# Recognizing an exposed strand of a DUF2321 protein

A protein surface made of short strands and loops poses a double problem: its backbone offers hydrogen bonds with strict geometry, while its aromatic and aliphatic side chains need nonpolar cover. Such a site lies on a DUF2321 domain-containing protein from Gammaproteobacteria, the target of this 84-residue minibinder. All structures and binding effects here are computed, and none is measured.

Target: MGHYDIQQVCLNGHQVTANYSSSPEFTRDFCATCGEKTITRCPSCNHHIPGEYQVSGAFYVGTTDTPEYCEHCGAAFP

Starting binder: MLKRLKLIEKAKRINEKYEDIFKKKAKKEPKKINVFVAENFKSVEKIAKELGLEYEYFDFEDGIEAMLFFDEDNPMVVFWEKEN

Initially, the binder's first strand pairs with the backbone of target F59 and V61, with two helices alongside. Each variant mutates the best design so far and is compared with it. Residues belong to the binder unless marked as the target's.

## 1. Positions 4 and 47

R4->V + I47->V scores about level with the start, which is retained. In the first helix, V4 gives up arginine's contact with target F59. In the second, V47 still meets target V55 and G57. Neither longer side chain appears essential.

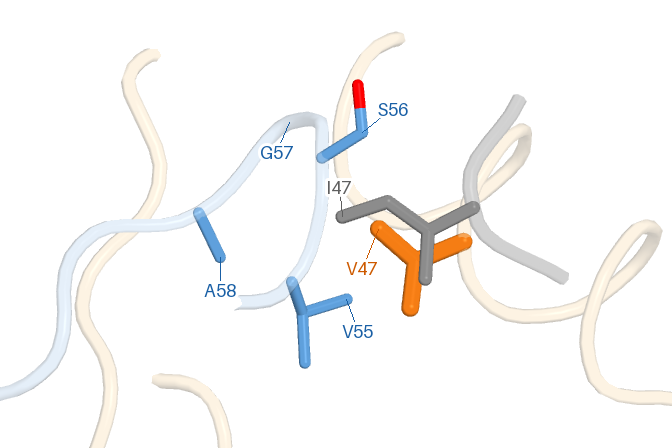
I47->V beside target V55, S56, G57 and A58, with the old side chain gray, the new one orange and the target blue. Throughout, dashed lines are the polar contacts of just the one model drawn; only those that persist from model to model count as bonds in the text.

## 2. Positions 37, 47 and 50

V37->P + I47->V + E50->S is a far poorer predicted binder, with no reliable placement on the target. V37 ordinarily makes a backbone hydrogen bond to target F59, and proline lacks an amide hydrogen to donate. Broken strand pairing is therefore plausible, especially as V47 was tolerated and E50 only grazed target M1.

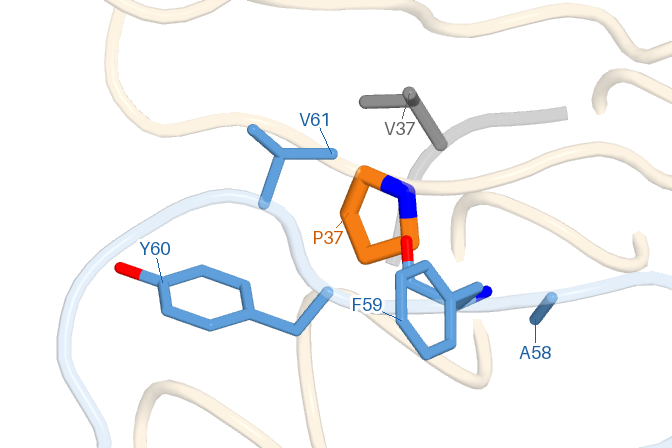
V37->P beside target A58, F59, Y60 and V61.

## 3. Positions 34 and 51

N34->F + L51->M scores above the start and is carried forward. On the first strand, N34 touched target Y60 alone; F34 reaches target Y53 too, and F36 gains target Q54. Helical position 51 remains peripheral, brushing target M1 instead of G2. A ring against two tyrosines is the likelier benefit, though it is not tested alone.

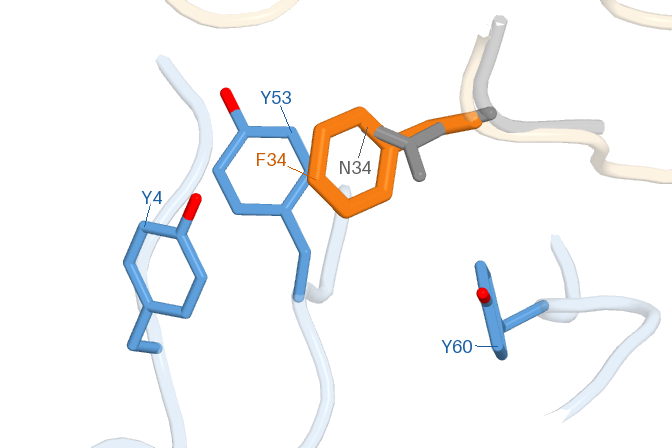
N34->F with target Y4, Y53 and Y60.

## 4. Positions 4, 35 and 40

R4->K + V35->P + N40->D is a better predicted binder and becomes the new reference. P35 keeps valine's backbone hydrogen bond to target V61, presumably through its carbonyl, and extends its contacts to target Y60 and G62. M51 also gains target V55. K4 only skims target F59 and loop position 40 stays unengaged, so proline's fit is the most evident explanation.

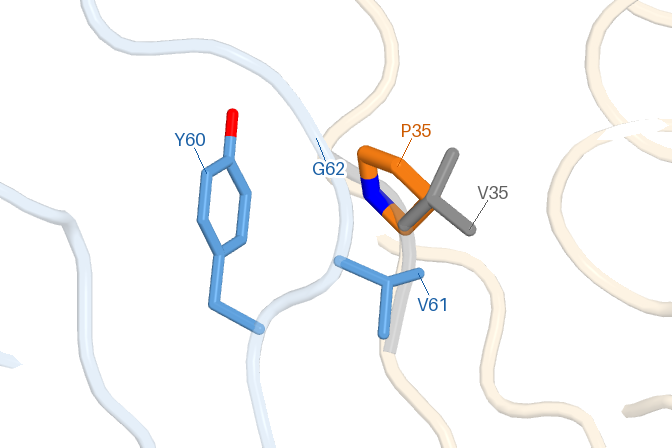
V35->P with target Y60, V61 and G62.

## 5. Positions 34, 47 and 76

F34->G + I47->P + M76->I scores far below the best design so far, and its pose is uncertain. Glycine removes the ring from target Y53 and Y60, proline may distort the helix beside target G57, and isoleucine introduces branching where the fourth strand met target V55. Any could contribute.

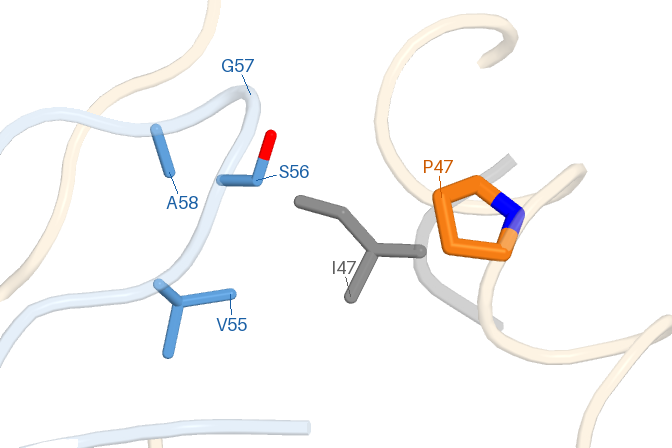
I47->P, laid onto the earlier design's pose, near target V55, S56, G57 and A58.

## 6. Positions 36 and 78

F36->W + V78->T yields a much poorer predicted binder that cannot be placed with confidence. F36 normally nestles among target Y53, Q54, V55, A58, F59 and Y60, where tryptophan may be too bulky. Threonine also adds polarity to the fourth strand, where V78 lightly touched target A58.

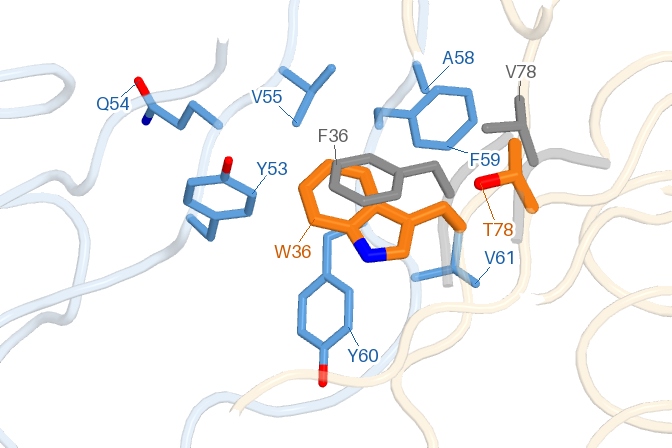
F36->W + V78->T beside target Y53, Q54, V55 and A58 through V61.

## 7. Positions 8, 34 and 74

I8->F + F34->L + N74->Q scores below the best design so far. Helical F8 adds target F59 to its contact with V61, L34 retains both tyrosines, and loop residue Q74 preserves the hydrogen bond to target Y4. Elsewhere, F36 loses target Q54 and I47 loses target G57, hinting at a subtly worse fit.

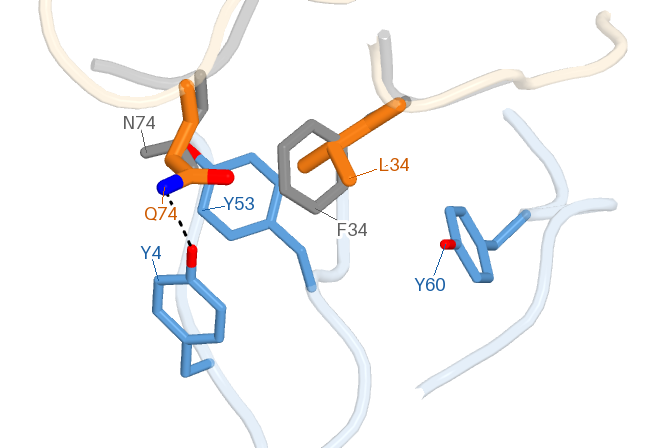
F34->L + N74->Q with target Y4, Y53 and Y60.

## 8. Positions 36 and 74

With F36->I + N74->A, the design is a far poorer predicted binder and has no dependable pose. Isoleucine probably cannot fill the space of the central ring, while alanine cannot supply asparagine's hydrogen bond to target Y4. Their effects are not separated.

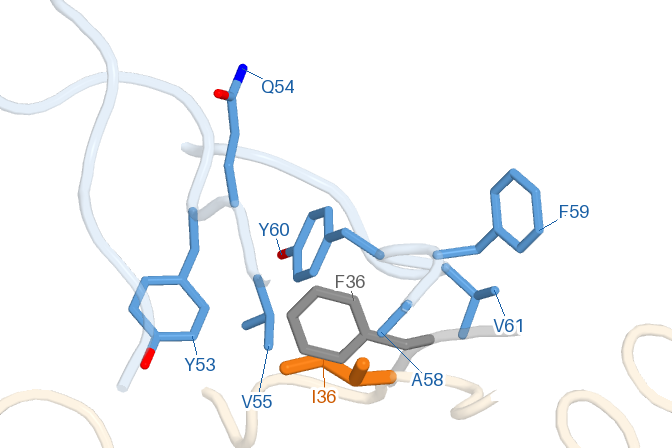
F36->I beside target Y53, Q54, V55 and A58 through V61.

## 9. Position 1

M1->Q scores above the best design so far and is kept. Neither residue at the binder's amino terminus makes lasting contact with the target, so the interface does not explain the gain.

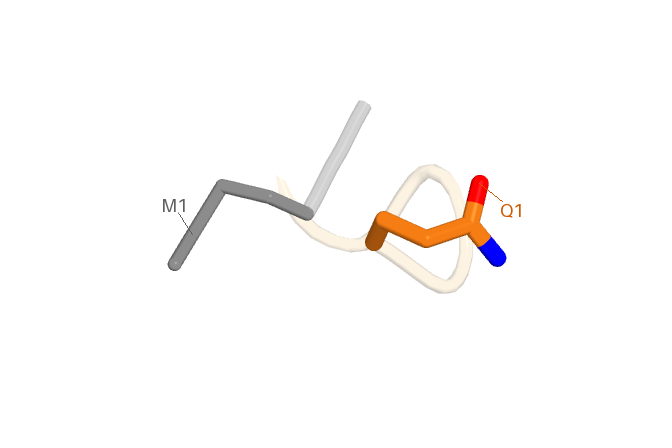
M1->Q, with no target residue close enough to be drawn.

## 10. Positions 4 and 32

K4->I + K32->I is a much poorer predicted binder, without a trustworthy pose. K4 was already disengaged, but loop residue K32 hydrogen-bonded to target Y60 and the backbone of target T63. Isoleucine's side chain can do neither, making position 32 the stronger suspect.

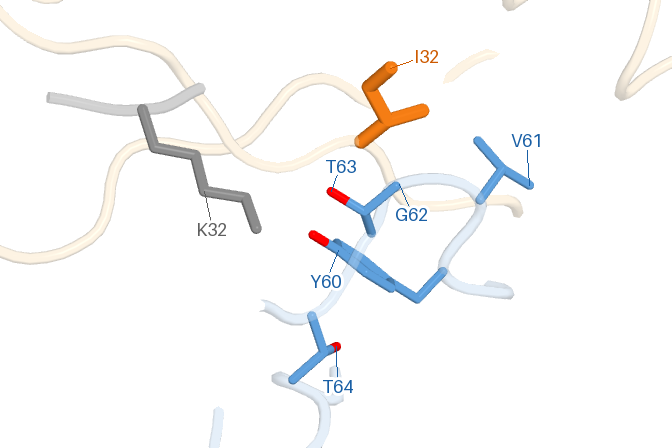
K32->I, laid onto the earlier design's pose, near target Y60 through T64.

## 11. Positions 32 and 34

K32->N + F34->V scores far below the best design so far. N32 loses both of lysine's hydrogen bonds, and V34 keeps target Y60 but lets go of target Y53. Both replacements seem too short, suggesting that reach matters alongside chemistry.

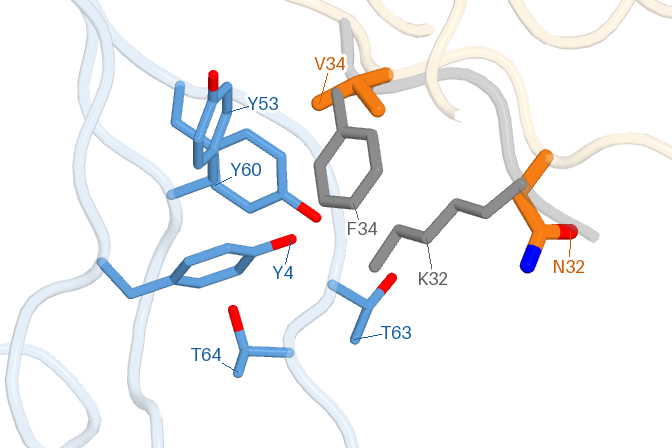
K32->N + F34->V with target Y4, Y53, Y60, T63 and T64.

## 12. Positions 43 and 47

S43->K + I47->M makes a better predicted binder, and both second-helix mutations are adopted. S43 only grazed target G57, whereas K43 lies against target S56 and hydrogen-bonds to it. Position 47 trades target V55 and G57 for target M1 and S56.

Although M51 loses target V55, loop residue E39 gains a backbone hydrogen bond to target G57 and contacts with target A58 and F59. The two flexible side chains may together allow longer backbone pairing.

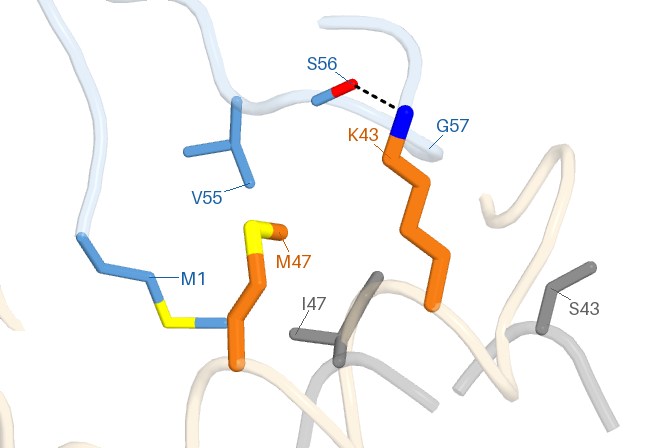
S43->K + I47->M, with the old binder laid onto the new pose, near target M1, V55, S56 and G57.

## 13. Positions 32 and 35

K32->Y + P35->G scores far below the best design so far, leaving the pose unresolved. Tyrosine replaces the lysine bonded to target Y60 and T63. Glycine removes the ring that rested against target Y60, V61 and G62, and may loosen the strand.

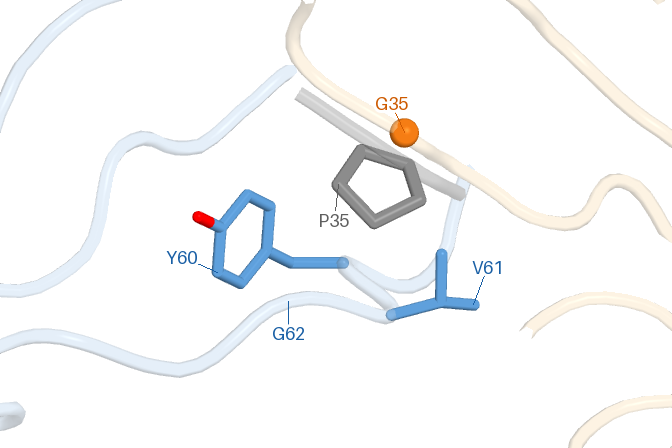
P35->G beside target Y60, V61 and G62.

## 14. Positions 71 and 74

D71->T + N74->S is a poorer predicted binder. Both loop residues disengage: D71 had hydrogen-bonded to the backbone of target M1, while N74 had bonded to target Y4 and touched Y53. V37 also loses packing against target F59, as does V44 against target M1. These short hydroxyl side chains apparently cannot reproduce the bonding geometry.

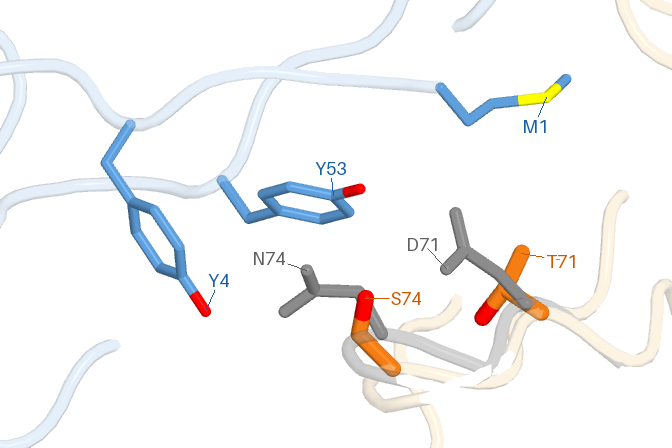
D71->T + N74->S with target M1, Y4 and Y53.

## 15. Positions 4 and 43

K4->E + K43->L scores below the best design so far. E4 drops a faint contact with target F59. L43 touches target G57 but cannot hydrogen-bond to target S56, and E39 loses the contacts it gained in variant 12. This suggests that K43 supports the extended pairing.

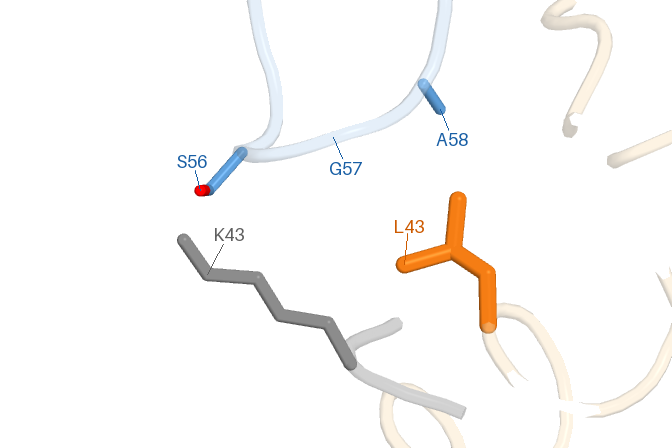
K43->L, with the old binder laid onto the new pose, near target S56, G57 and A58.

## 16. Position 32

K32->Y scores about the same as the best design so far, which stays unchanged. Tyrosine preserves the hydrogen bonds to target Y60 and T63, so a positive charge appears unnecessary here. By inference, P35->G is the likelier cause of the drop in variant 13.

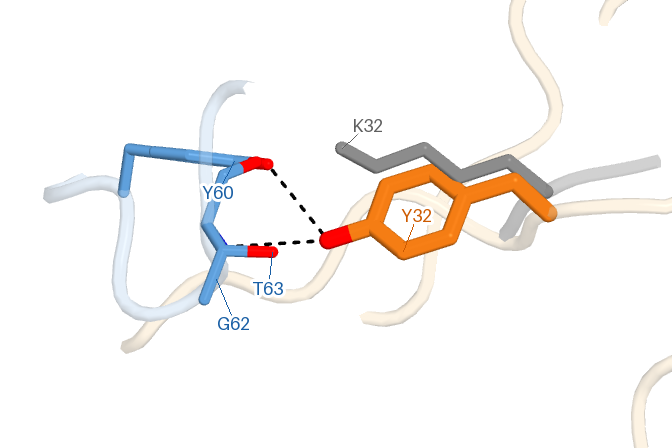
K32->Y with target Y60, G62 and T63.

## The resulting design

Variant 12 is the overall best, a far better predicted binder than the start, with a confidently modelled interface. It carries M1->Q + R4->K + N34->F + V35->P + N40->D + S43->K + I47->M + L51->M.

Final binder: QLKKLKLIEKAKRINEKYEDIFKKKAKKEPKKIFPFVAEDFKKVEKMAKEMGLEYEYFDFEDGIEAMLFFDEDNPMVVFWEKEN

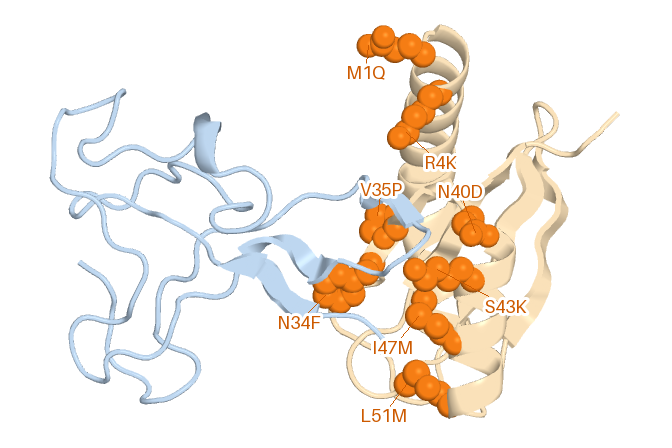
The final complex, with the target pale blue, the binder pale orange and side chains that differ from the start as orange spheres.

## What this target wants

The predictions favor backbone pairing from P35, V37, E39 and D40 to target V61, F59 and G57. Phenylalanines at 34 and 36 cover the surface around target Y53 and Y60, I8 and K12 flank target V61, and methionines at 47, 51 and 76 gather around target M1.

At the edges, they favor polar side chains with enough reach: lysine or tyrosine at 32, lysine at 43, aspartate at 71 and asparagine at 74.

The changes to avoid, all inferred from combined mutations, are proline at 37 or 47, glycine at 35, smaller residues at 34, resizing F36, and short or nonpolar replacements for the edge hydrogen bonds.